# Tuning a minibinder against a Listeria SMI1/KNR4 family protein

The target was an SMI1/KNR4 family protein from Listeria, or possibly one domain of it: MLVNLLRQIAEEQKSFDEEPEAPATETEILELKRRTNDDKISDVWFPDYADFLKIRNGLDYDGLVIYNANMTDTNNGFIAANEIWNENDWEDNYVFLGDSNISWYCYSITKNIFLELDKPSGDIINQFSSLNELLEAAIRNILCNIG

The starting design was a 74-residue minibinder: SLSLAEIYANNEASQGKGEVLQAAIEELEKMPDSPKVDKLRRRAARHLRLLRQGRLTASAVRTLARGLKAVAAE

The site on the target had several chemical faces. The binder's first helix lay against target W85, W90, W104 and P120, a largely nonpolar patch. Its third and fourth helices covered target F16 and an acidic region around E12, E18, D60 and D62, while the loop joining them met target N101, D118 and K119.

All structures and binding changes here were computed, and none was measured. Each step made one substitution in the working design, the best sequence up to that point, and was judged against it.

## 1. G67L

Variant G67L showed a loss in predicted affinity. Binder G67, in helix 4, only grazed target F16. Leucine rested against both F16 and E18, but binder A70 lost its own contact with F16. A branched, greasy side chain may have been a poor match for a spot bordered by acid. Glycine stayed.

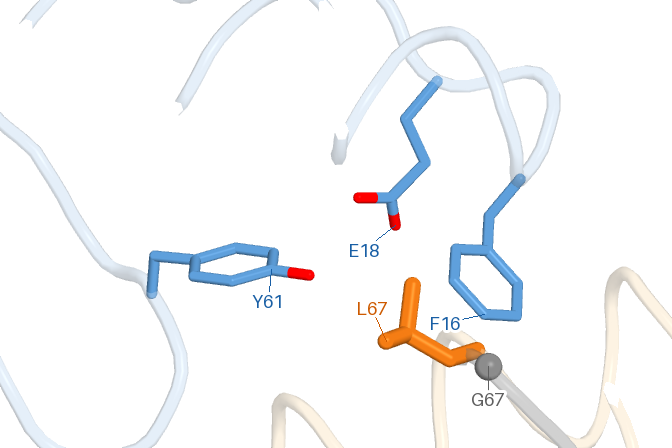
G67L beside target F16, E18 and Y61, with the old residue in gray, the new side chain in orange and target residues in blue. Throughout, dashed lines are the polar contacts of just the one model drawn; the description keeps to bonds found in a majority of the models.

## 2. T57Y

With T57Y engineered in, the binder was predicted to be a much looser partner. Binder T57, in the loop between helices 3 and 4, nestled against target N101 and hydrogen-bonded to it through both backbone and side chain. The tyrosine variant could not be placed reliably on the target, so crowding by the large ring is only a possible explanation.

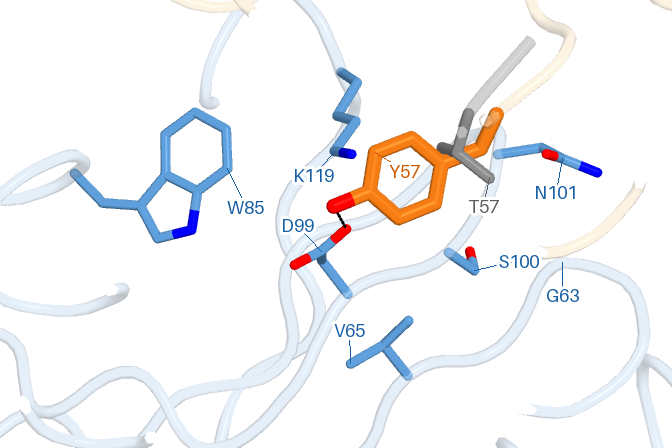
T57Y among target residues including D99, S100 and N101.

## 3. A5G

Following A5G, computed affinity was roughly maintained. Binder A5, in helix 1, leaned on target P120, and their backbones shared a hydrogen bond. Glycine kept only a faint touch, which suggests that this contact contributed little. With no clear gain, the working design kept alanine.

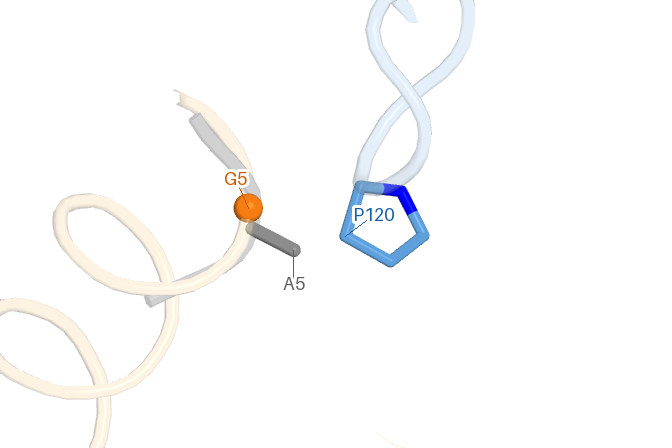
A5G next to target P120.

## 4. R55G

The binder with R55G was a far weaker predicted hit than the working design. From the loop, binder R55 had formed a salt bridge with target D118 and a hydrogen bond to the K119 backbone. Glycine has no side chain to do either and can loosen a loop, although the variant gave no dependable binding arrangement to inspect.

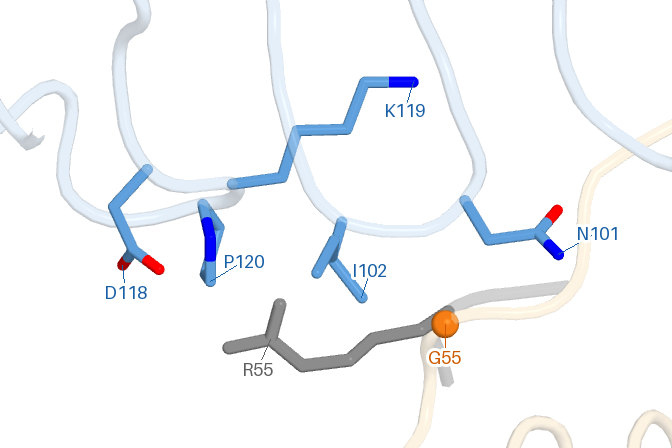
R55G near target I102, D118 and K119.

## 5. R55V

Introducing R55V decreased the binder's predicted affinity. Valine merely brushed target N101, and the links to D118 and K119 were gone. Together with the glycine result, this suggests that the position needed arginine's reach and positive charge, so R55 remained.

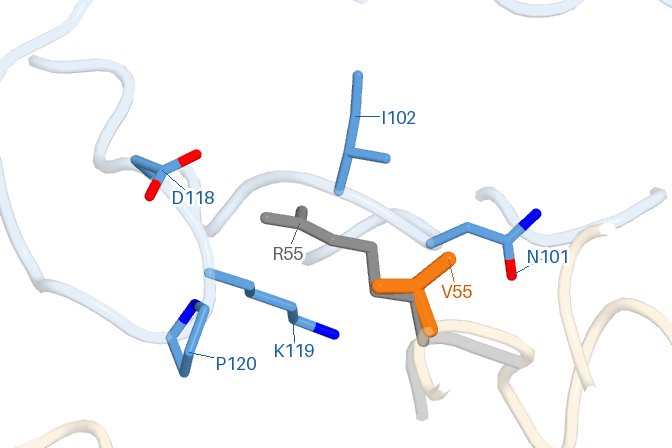
R55V near target N101, D118 and K119.

## 6. T63H

In the T63H variant, the modelled interaction was strengthened. Like threonine, histidine at this helix 4 position sat against target Y61 and D62 and hydrogen-bonded to the D62 backbone.

The differences lay elsewhere. Binder R43 gained packing and a salt bridge with target D62, and binder R62 met target N75, while binder S59 let go of target D60 and G63. The larger ring may have settled the surrounding interface into a better arrangement. T63H was carried forward.

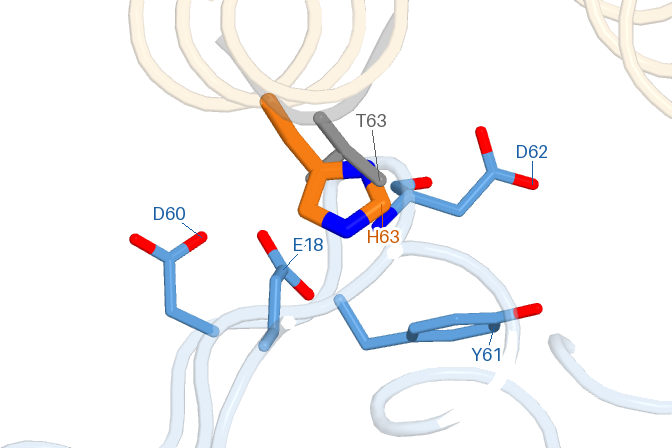
T63H with target E18, D60, Y61 and D62.

## 7. K36T

Variant K36T brought a large loss in predicted affinity. Binder K36, in helix 3, lay along target F16 and hydrogen-bonded to the S15 backbone. Threonine kept only the F16 contact. Binder V71 also left F16, and binder R66 lost its bond to the target D60 backbone. New contacts from binder R43 and H63 apparently could not make up for losing lysine's reach.

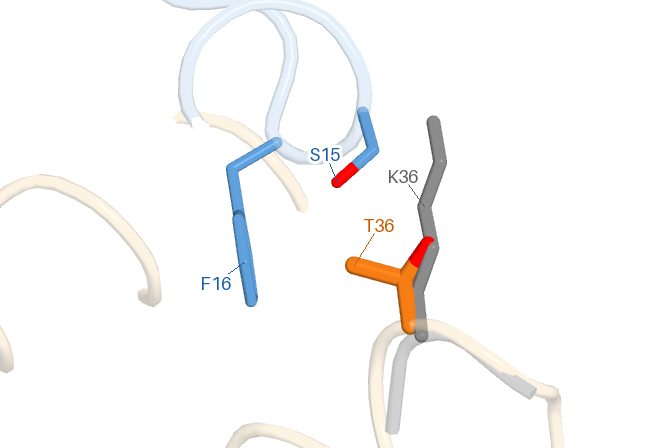
K36T beside target S15 and F16.

## 8. T57H

Engineering in T57H made the binder a looser partner in the prediction. Histidine kept the loop's backbone hydrogen bond to target N101, spread onto D99 and S100, and swapped the side-chain bond with N101 for one with D99. Meanwhile, binder R43 lost its hold on target D62. Both rings tried here fared worse than threonine, suggesting a spot suited to a small polar residue.

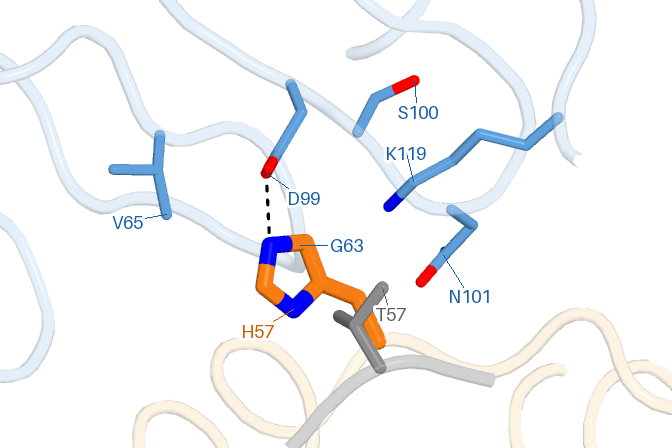
T57H facing target D99, S100 and N101.

## 9. L40F

After L40F, computed affinity fell sharply. Leucine and phenylalanine both contacted target F16 from helix 3, but their neighbours rearranged. Binder K36 left target S15 and F16 for D17, and binder K39 traded its salt bridge with target E12 for a hydrogen bond to S15. The extra bulk probably displaced these lysines from better positions.

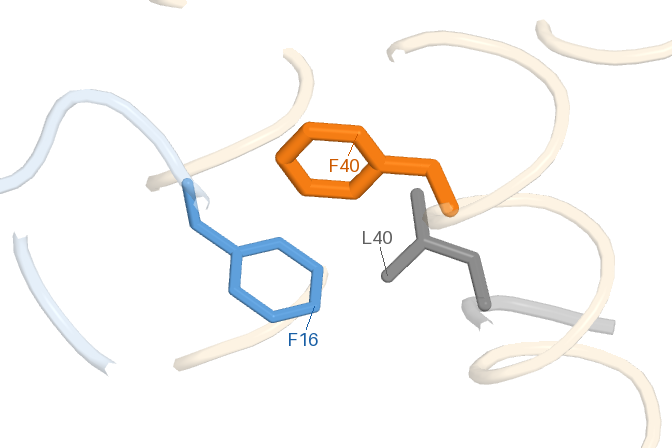
L40F against target F16.

## 10. L56R

The binder with L56R came out as a much weaker predicted hit. Loop residue L56 had only skimmed target N101, and the arginine variant's placement was too uncertain to read, so the contacts do not explain the drop. Leucine may have helped shape the loop that presented binder R55 and T57.

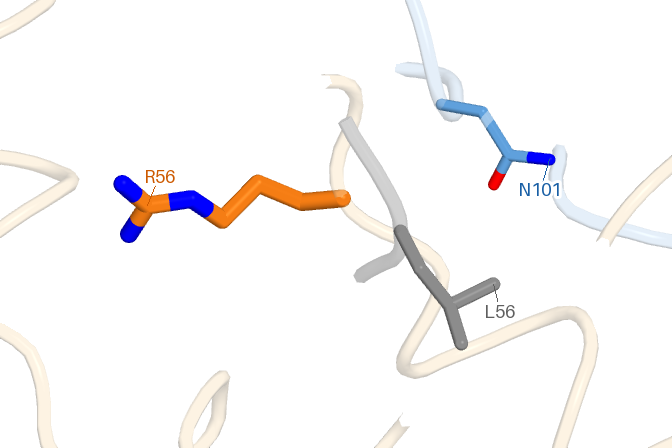
L56R near target N101.

## 11. Y8F

Introducing Y8F left predicted affinity about the same. In helix 1, phenylalanine still rested on target W104 and K119, though it lost tyrosine's contact with P120. Binder A5 gained a backbone hydrogen bond to that proline. The hydroxyl seemed dispensable, but removing it offered no advantage, and tyrosine stayed.

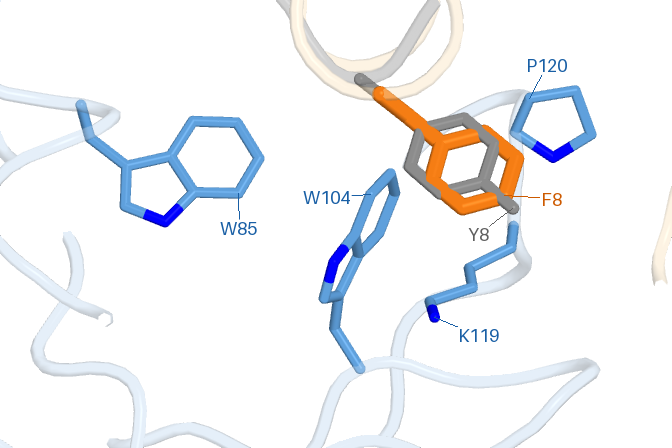
Y8F with target W85, W104, K119 and P120.

## 12. H47Y

In the H47Y variant, the predicted interaction grew stronger. Binder H47, in helix 3, hydrogen-bonded to target D62. Tyrosine kept that bond and also pressed against D62, while binder H63 gained a hydrogen bond to target E18. A tyrosine hydroxyl is a good donor to a carboxylate, and the longer side chain may have spanned the gap more comfortably. H47Y joined T63H in the working design.

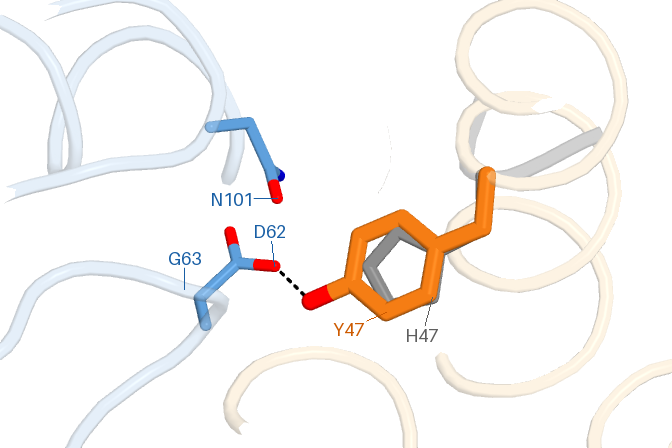
H47Y beside target D62, G63 and N101.

## 13. R66E

Variant R66E suffered a large loss in computed affinity. From helix 4, binder R66 had formed salt bridges with target E18 and D60 and bonded to the D60 backbone. Glutamate found no lasting partner, most likely because those acids repelled it. A new salt bridge between binder R62 and target D60 did not rescue the variant.

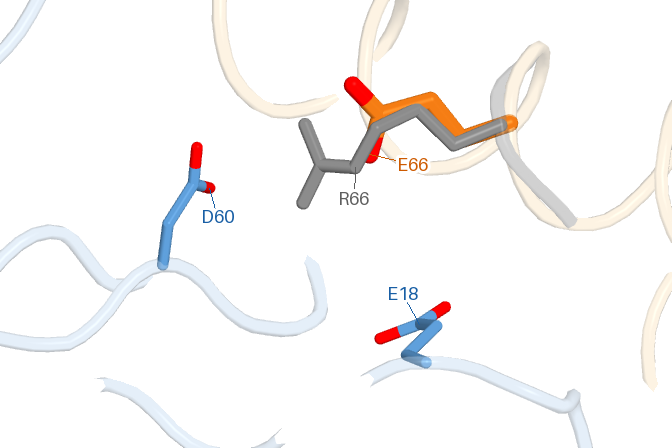
R66E near target E18 and D60.

## 14. L2Q

With L2Q built in, the binder was expected to be an essentially unchanged partner. Binder L2, in the loop before helix 1, hydrogen-bonded to target N88 through its backbone. Glutamine lay against N88 instead, apparently an even trade, and was not adopted.

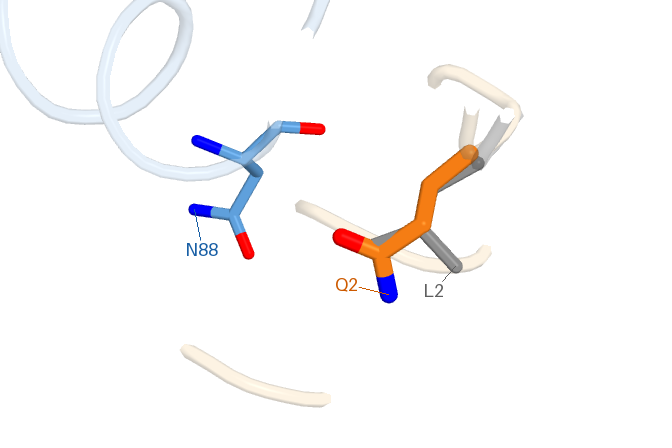
L2Q next to target N88.

## 15. L2N

Predicted affinity following L2N held about steady. Asparagine lost the backbone bond to target N88 and made no persistent contact in its place. Since neither replacement mattered much, this end of the binder probably contributed little. Leucine was retained.

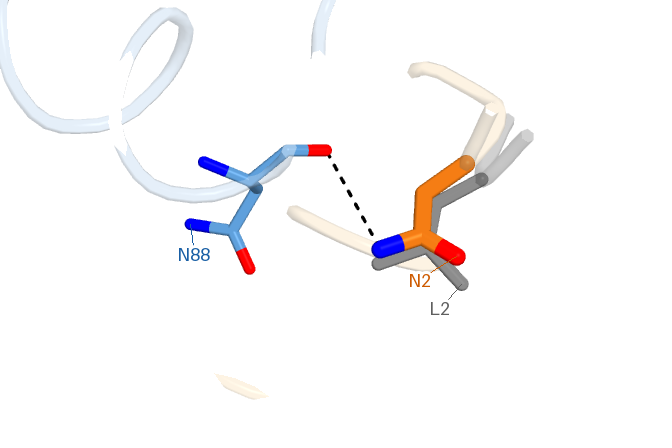
L2N next to target N88.

## 16. G67R

The binder with G67R was a stronger predicted hit than the working design. Where glycine had hardly reached target F16, arginine stretched across E12, F16 and E18 and formed salt bridges with the glutamates. Binder K39 and R42 also engaged target G147 and I146, respectively, although binder K39, R43 and H63 gave up contacts with target F16, Y61 and E18.

Unlike the leucine of step 1, arginine could cover F16 while offering a polar tip to the nearby acids, a plausible reason for the difference. G67R was carried forward.

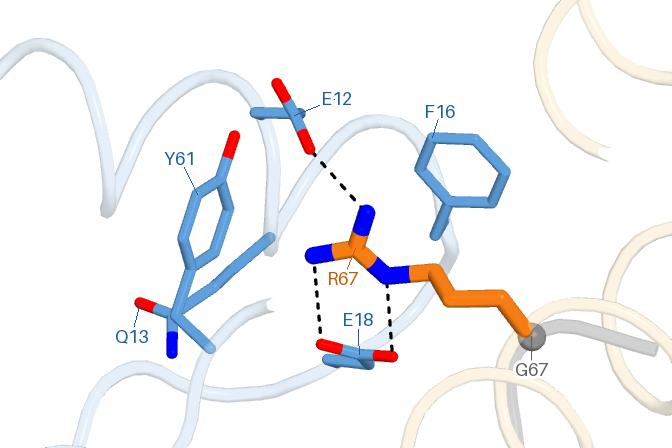
G67R among target E12, Q13, F16, E18 and Y61.

## 17. Y47N

Introducing Y47N lowered the modelled affinity. Asparagine lost tyrosine's hydrogen bond to target D62 and only glanced off N101, probably because it was too short. Binder K39 and R42 also released target G147 and I146. New contacts from binder N11 to target I84 and from binder R46 to the target D62 backbone did not compensate.

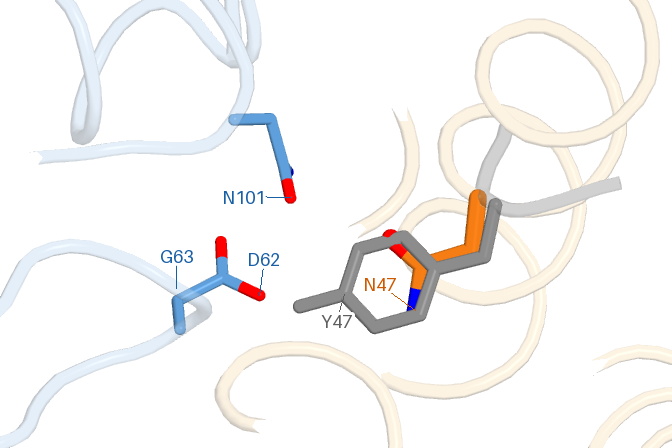
Y47N beside target D62, G63 and N101.

## 18. R43A

In the R43A variant, the computed interaction was weakened. Binder R43, in helix 3, had lain against target D62 and G147, forming a salt bridge with the former and bonding to the backbone of the latter. Alanine held neither, and binder K39 and R42 again lost the target's C-terminal end. Arginine seemed to help tie that end to the acidic region, and it was kept.

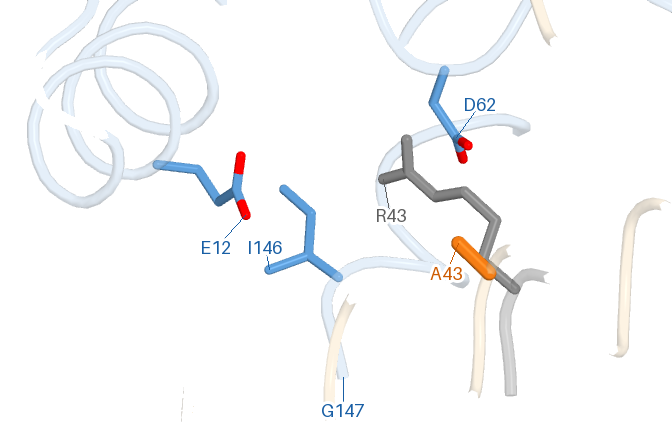
R43A with target E12, D62, I146 and G147.

## 19. R67Q

Variant R67Q showed little change in predicted affinity. Glutamine stayed on target F16 but lost the salt bridges with E12 and E18. Nearby, binder K39 returned to target F16, and binder H63 regained its bond to target E18 while losing packing on D62. Positive charge therefore appeared optional at position 67, with a long polar side chain sufficient. The working design kept arginine.

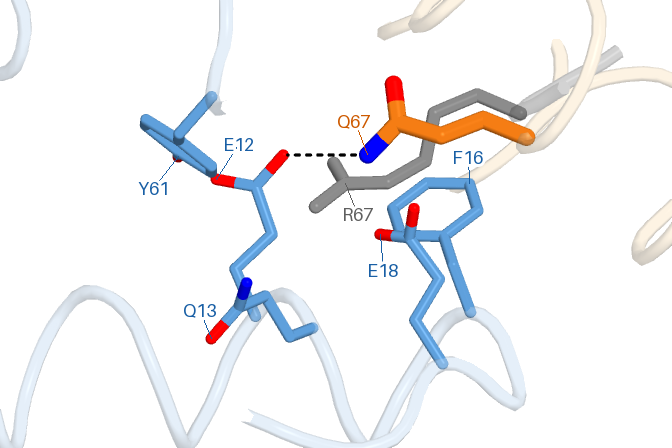
R67Q among target E12, Q13, F16, E18 and Y61.

## The final design

The best design combined T63H, H47Y and G67R. Its predicted binding was far better than that of the starting design, and its interface was modelled with confidence.

Its sequence was: SLSLAEIYANNEASQGKGEVLQAAIEELEKMPDSPKVDKLRRRAARYLRLLRQGRLTASAVRHLARRLKAVAAE

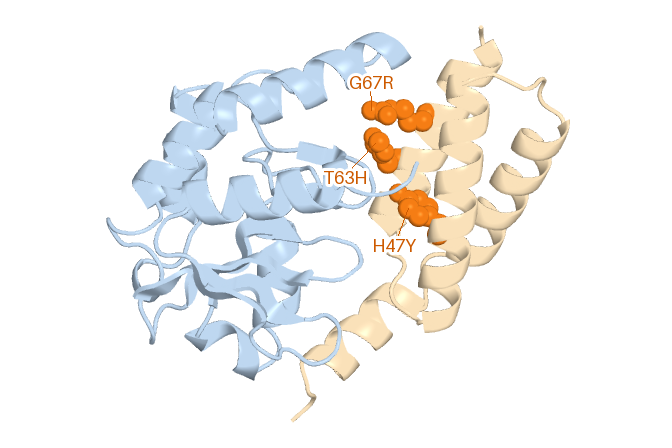
The final complex, with the target in pale blue, the binder in pale orange and the side chains changed by H47Y, T63H and G67R as orange spheres.

## What this target wants from a binder

The predictions favor positive charges and hydrogen-bond donors facing the target's acidic region. That means arginine at binder position 43 for target D62, and at 66 for target E18 and D60. Around D62, they also prefer tyrosine at binder position 47 and histidine at 63. Short side chains at 43 or 47 are best avoided, and an acid at 66 especially so.

Around target F16, they favor lysine at binder position 36, leucine rather than phenylalanine at 40, and a long polar residue at 67. Arginine and glutamine served about equally there, whereas leucine, tried in an earlier background, did worse than glycine.

The binder's central loop tolerated none of the substitutions tried. The predictions favor keeping R55 to reach target D118 and K119, the small polar T57 against target N101, and L56 between them, despite its slight direct contact.

In helix 1, binder L4, I7 and Y8 covered the target's tryptophans with nonpolar surface, although positions 4 and 7 were never varied. Phenylalanine served as well as tyrosine at 8, and the changes at 2 and 5 made little predicted difference, so those positions look like the places with most room for variation.